Designing a minibinder against a Chryseobacterium DUF6843 protein

A phenylalanine on a short helical stretch offers its aromatic ring to any binder approaching this site on the target, a DUF6843 domain-containing protein from Chryseobacterium. The site also includes several glutamates and a loop rich in basic residues.

Target sequence: MKKYIILFIVFLCLSCKTKNITEIVLIPKGFTGKVVVIFNQNYENMKILDKGERVYLIPEDGILLSKFRKEKANYKTHYFFVDSLGNKTPIESLREVKRTTVKIYNEEFGVMGNSDDKKSLRYFGFYVSSLDSLESFFKSDYENDYNKQIMKKTGYNF

Starting helical binder: SLFYEEKKEEEFANPQDYILYLLEQVKKAQRVLREEYDKHREEREREMSELLKEIKRLVDRLEQ

Computed backbone of the complex, before any changes:
Amino acid sequence: MKKYIILFIVFLCLSCKTKNITEIVLIPKGFTGKVVVIFNQNYENMKILDKGERVYLIPEDGILLSKFRKEKANYKTHYFFVDSLGNKTPIESLREVKRTTVKIYNEEFGVMGNSDDKKSLRYFGFYVSSLDSLESFFKSDYENDYNKQIMKKTGYNF
Amino acid sequence: SLFYEEKKEEEFANPQDYILYLLEQVKKAQRVLREEYDKHREEREREMSELLKEIKRLVDRLEQ
């Protein structure tokens, strides 16, 4: 009796596995700049596909409010430009060596505000840029203006 | 510098992997710039710009 209970408990522990999350990020054709997806927001336009894929439709300002939580998972993210007709074009990987091609740089999970503040913003962010233009999006005047837009859109000052 | 691991180009199987490594160092440097409060900001910006110049030079070489 005891040995079967212990064996059953070990079997249940072996059934634990890391969650896999697939994300599809749709970026307006012609957009360049910083993009953030801000988690835990009261926002209604989230889409899950038949296979549980998360769809992020990035607005023209690059700031998406999402009610999704940041989860402990293996993430696989696919990026597309989408035109006004809904046509999707995959964005080239960083292995493609062209300075003028617009790609995805500096993907990160982060926090805006004090990490000890429960109101602080958890986000997934990246830059949509050519290599030639990338540094311009790191300048403090661009970052300060972008952060003001986030503060206005979320109502959180940081 | 803790976010400058000195790896040389010859340690990589191909130039694209070296470029990806340098881009990762740019990402680390940019994060530090966002978090650092003024003390060494100008030096960090200069370091990041030098990394980006090297990446551009390598990309130009590969496009030939």

Every structure and outcome here is computed, and none is measured. Each trial mutates the parent, the best design so far. Residues belong to the binder unless marked as the target's.

1. What do L20->F, Q30->N and I55->N do together? Prediction: computed binding goes down sharply. In the parent, L20 rests against target L94 and R95, Q30 hydrogen-bonds to target Y127, and I55 meets target L131. A polar asparagine may suit that leucine poorly, but the variant cannot be placed reliably, so the cause stays open.

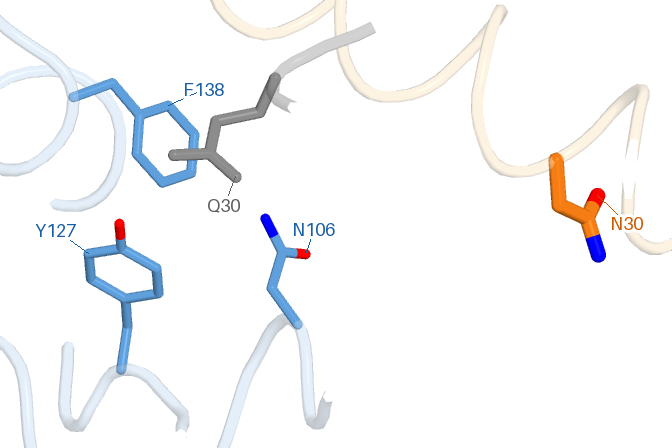
Q30->N overlaid on the parent's pose near target N106, Y127 and F138, with the old side chain gray, the new orange and the target's residues blue. Throughout, dashed lines are the polar contacts of just the one model drawn; only those that persist from model to model count as bonds in the text.

2. What if R31->E and V59->E introduce two acids? Prediction: the design is far less likely to bind, by the model. R31 pairs with target E108, and V59 nestles against target V97, K98 and R99. No dependable pose emerges; charge repulsion at 31 and lost nonpolar packing at 59 are both plausible.

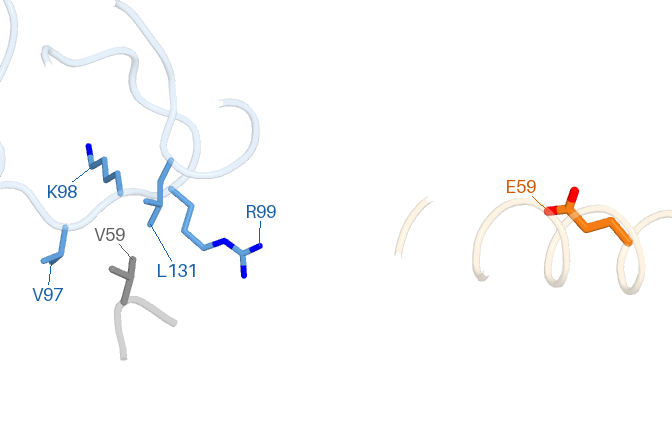
V59->E overlaid on the parent's pose, with target V97, K98, R99 and L131.

3. How does K56->L fare alone? Prediction: it underperforms badly in silico. K56, on helix 3, lies against target R99 and L131. Removing a positive charge beside an arginine sounds attractive, yet the binder's placement becomes uncertain, and the parent's contacts do not explain why.

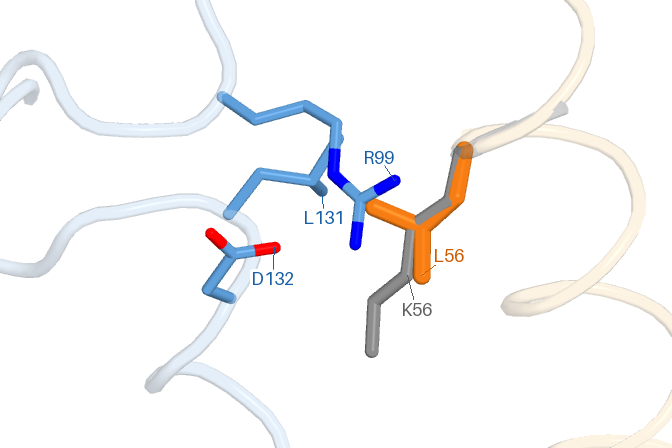
K56->L overlaid on the parent's pose, with target R99, L131 and D132.

4. What about L20->A with D60->N? Prediction: computed binding goes down. Alanine shortens the side chain meeting target L94 and R95, while asparagine removes the charge paired with target R99. Either loss could matter, though there is no trustworthy pose to check.

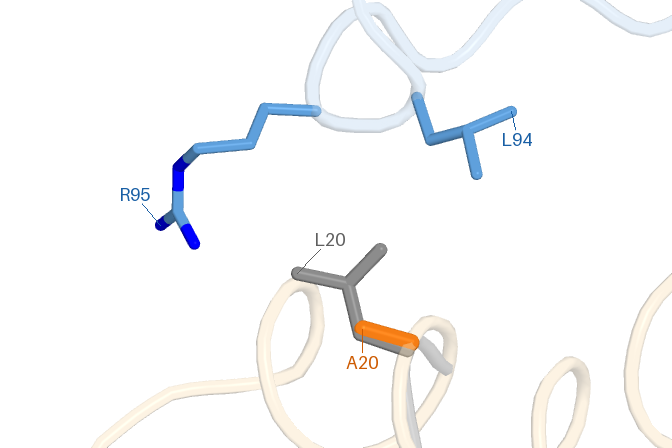
L20->A overlaid on the parent's pose, with target L94 and R95.

5. What follows from K27->R, M48->D and L62->Q? Prediction: the set is predicted to be very harmful. K27 hydrogen-bonds to the backbone of target E107, M48 leans on target F138, and L62 on target V97. Making two greasy contacts polar probably costs packing, but the variant's position is unresolved.

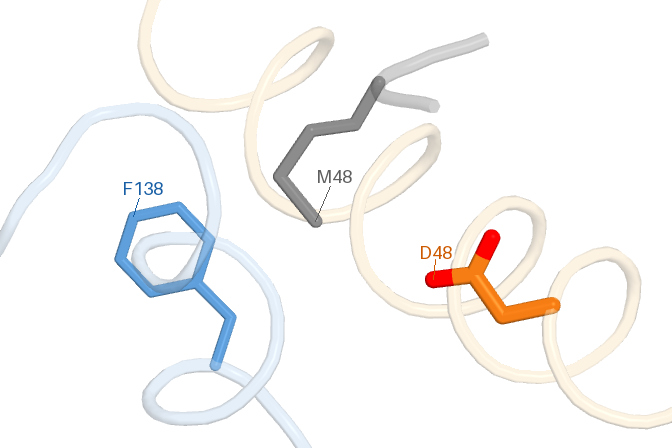
M48->D overlaid on the parent's pose, with target F138.

6. Does Y37->R, on helix 2, change anything? Prediction: it outperforms the parent in silico and is carried forward. Neither side chain holds a steady target contact here, so contacts offer no explanation. Longer-range attraction to the target's glutamates is one possibility.

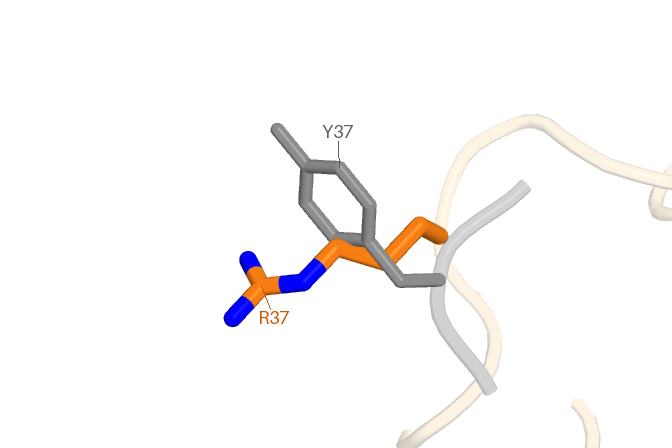
Y37->R, with no target residue close enough to draw.

7. How do K27->I and S49->Q fare? Prediction: computed binding falls steeply. K27 lies along target N106 and bonds to the backbone of target E107, whereas S49 only grazes target E135. Isoleucine's side chain cannot donate that hydrogen bond, a possible cause, although the variant has no settled pose.

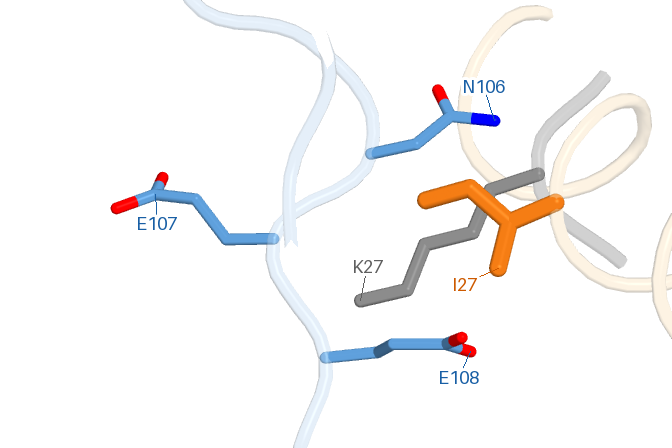
K27->I, with target N106, E107 and E108.

8. What happens when R31->V and V59->A shrink two side chains? Prediction: the pair is predicted to be harmless but no gain, so the parent stays. V31 gives up the salt bridge to target E108, and A59 still reaches target V97 and R99. That bridge appears dispensable.

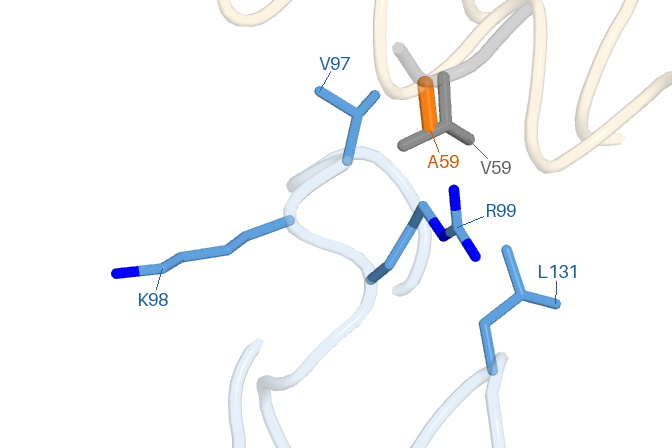
V59->A, with target V97, K98, R99 and L131.

9. And L33->P with K56->R? Prediction: computed binding goes up, and both mutations enter the parent. Loop position 33 has no steady target contact either way. R56 keeps lysine's neighbors and adds target D132, although other contacts disappear, including R34's salt bridge to target E108. Arginine's reach or proline's stiffening of the loop could be responsible.

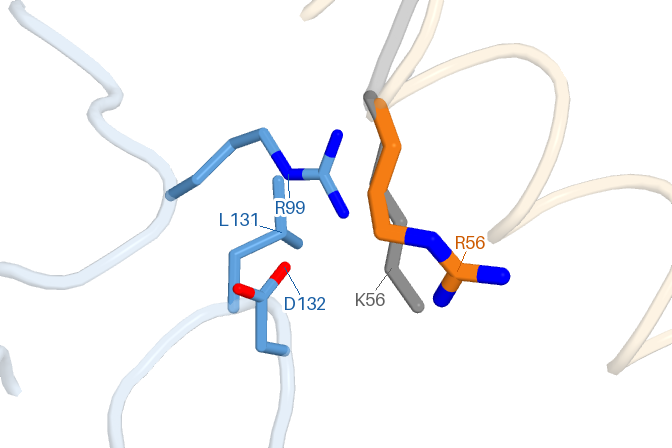
K56->R, with target R99, L131 and D132.

10. What do D17->E, R31->S and R46->K bring? Prediction: the design is more likely to bind, by the model, and becomes the parent. E17 keeps the salt bridge to target R95, S31 replaces the bridge to target E108 with a hydrogen bond, and position 46 stays out of steady contact. Elsewhere, S49 gains a hydrogen bond to target E135 while Q30 loses its bond to target Y127. No single mutation can take the credit.

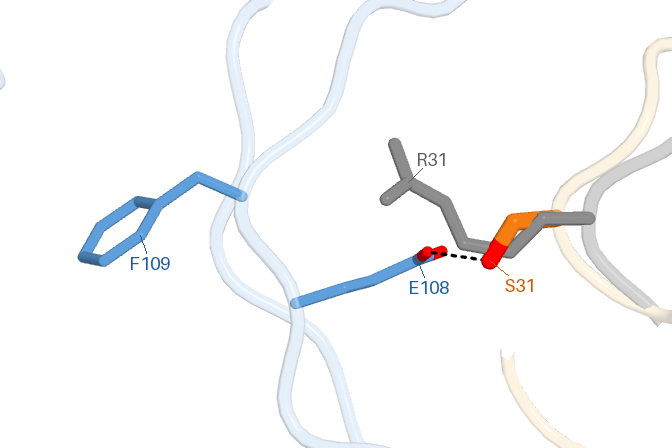
R31->S, with target E108 and F109.

11. What does an aromatic ring do in R56->W? Prediction: computed binding is essentially unchanged, and arginine stays. Tryptophan keeps the packing against target R99, L131 and D132 and hydrogen-bonds to that leucine's backbone. A positive charge therefore seems unnecessary here.

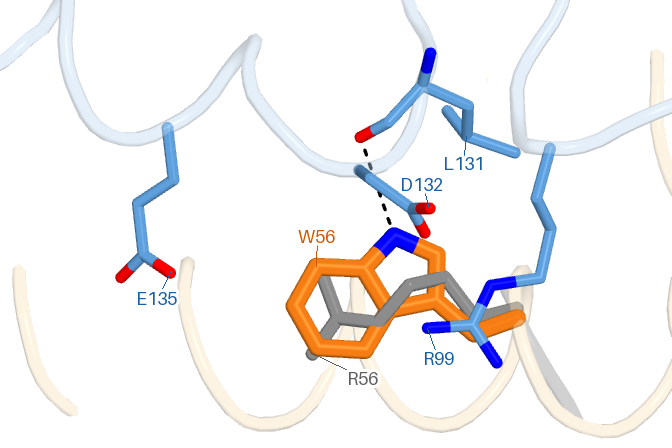
R56->W, with target R99, L131, D132 and E135.

12. What about two methionines, L23->M and S49->M? Prediction: the variant underperforms by a wide margin in silico. M23 keeps target Y105 but loses target V97, and M49 touches target E135 without serine's hydrogen bond. New polar contacts elsewhere apparently do not compensate.

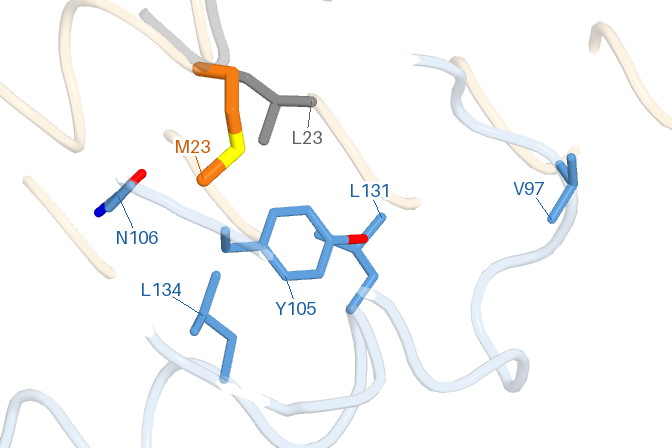
L23->M, with target V97, Y105, N106, L131 and L134.

13. Where do Q16->L and E45->D lead? Prediction: computed binding is reduced. Q16, on helix 1, hydrogen-bonds to the backbone of target R95, whereas leucine merely brushes that loop. Position 45 hardly meets target E135 with either acid, so the lost bond is the likelier cause.

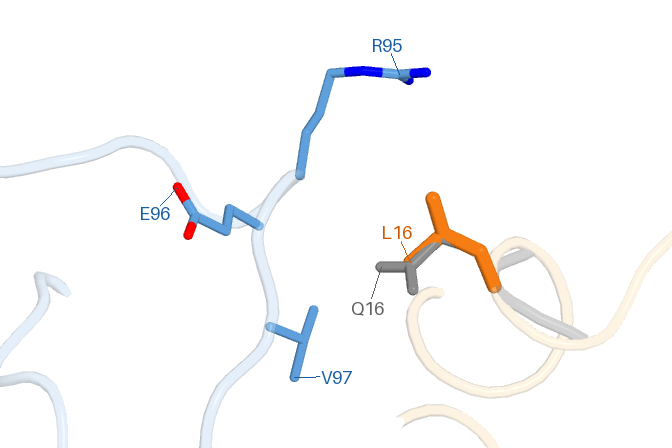
Q16->L, with target R95, E96 and V97.

14. Does swapping isomers, I55->L, matter? Prediction: it is predicted to be harmful. Both side chains sit against target L131, but Q16's bond to the backbone of target R95 disappears. The different branching may shift how the binder sits.

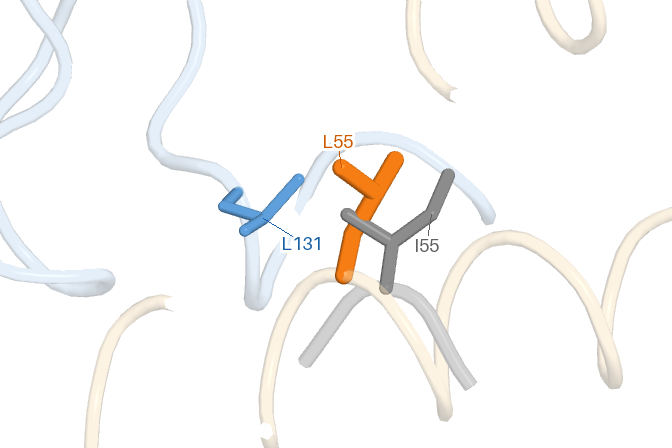
I55->L, with target L131.

15. How do Q30->I, S31->Y and R37->K combine? Prediction: the design is much less likely to bind, by the model. I30 still meets target F138, and Y31 trades the hydrogen bond to target E108 for one to the backbone of target N106. In this parent R37 forms a salt bridge with target E143, which lysine scarcely reaches. That loss or tyrosine's bulk may contribute.

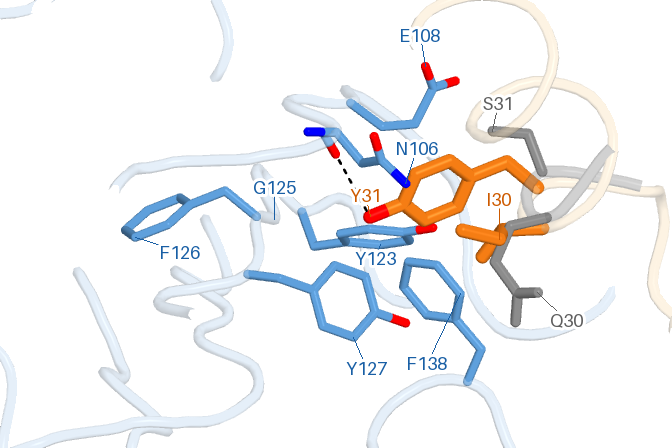
S31->Y and Q30->I, with target residues including N106, E108, Y127 and F138.

16. What comes of E17->D with R56->L? Prediction: computed binding goes down. D17 still pairs with target R95 and L56 keeps arginine's neighbors, but Q16's bond to the target backbone and D60's packing against target R99 are lost. Trial 3 makes leucine a suspect, without clearing the shorter acid.

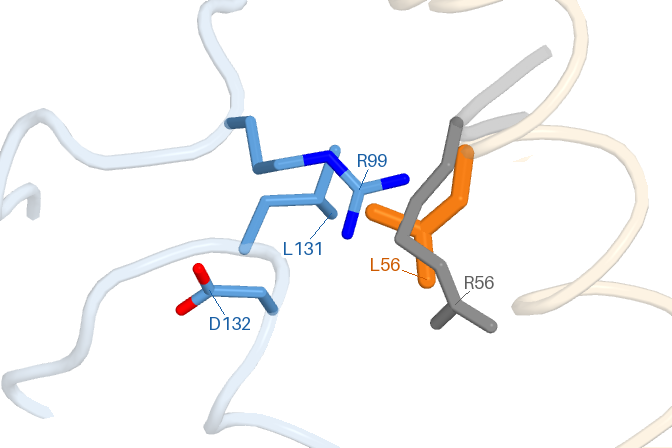
R56->L, with target R99, L131 and D132.

17. What do E17->I, V26->F and L52->I do? Prediction: computed binding is greatly reduced. I17 forfeits the salt bridge to target R95. F26 extends its packing from target F138 to target N106 and L134, while I52 leaves target E135 and F138 for target L134. The extra nonpolar contact seemingly cannot replace the lost charge pair and original fit.

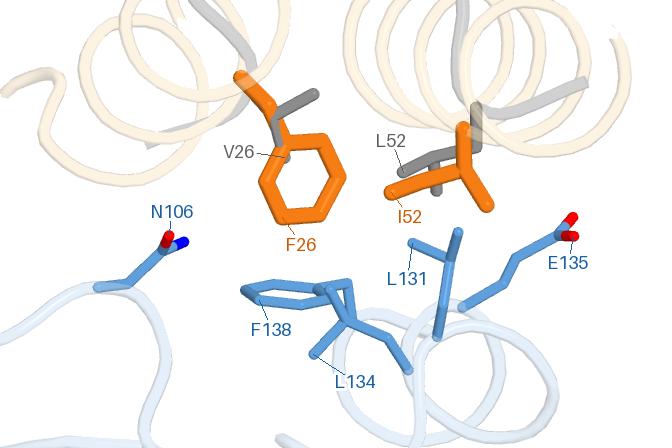
L52->I and V26->F, with target N106, L131, L134, E135 and F138.

The best design comes from trial 10 and far outperforms the start in silico. It carries D17->E, R31->S, L33->P, Y37->R, R46->K and K56->R, and its interface is modelled with confidence.

Final sequence: SLFYEEKKEEEFANPQEYILYLLEQVKKAQSVPREERDKHREEREKEMSELLKEIRRLVDRLEQ

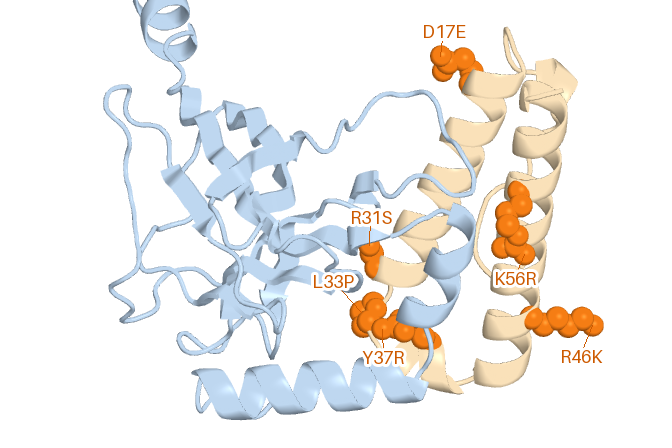
The final complex, target pale blue and binder pale orange, with side chains that differ from the start as orange spheres.

So what does this target want? The predictions favor a nonpolar center built from helices 1 and 3: V26, M48 and L52 around target F138, I19 and L23 on target V97, and I55 and V59 on target L131. Shape appears to count, since even leucine is a poorer choice at 55.

Around that center, they favor acids at 17 and 60 facing target R95 and R99, arginine at 37 near target E143, and the donors Q16 and K27 reaching the target's backbone. Small serines at 31 and 49 suit target E108 and E135, and position 56 accepts a large hydrogen-bond donor, arginine or tryptophan.

The predictions argue against leucine at 56. More tentatively, because those mutations come in groups, they also discourage polar residues in the nonpolar center and greasy replacements at 16, 17 and 27.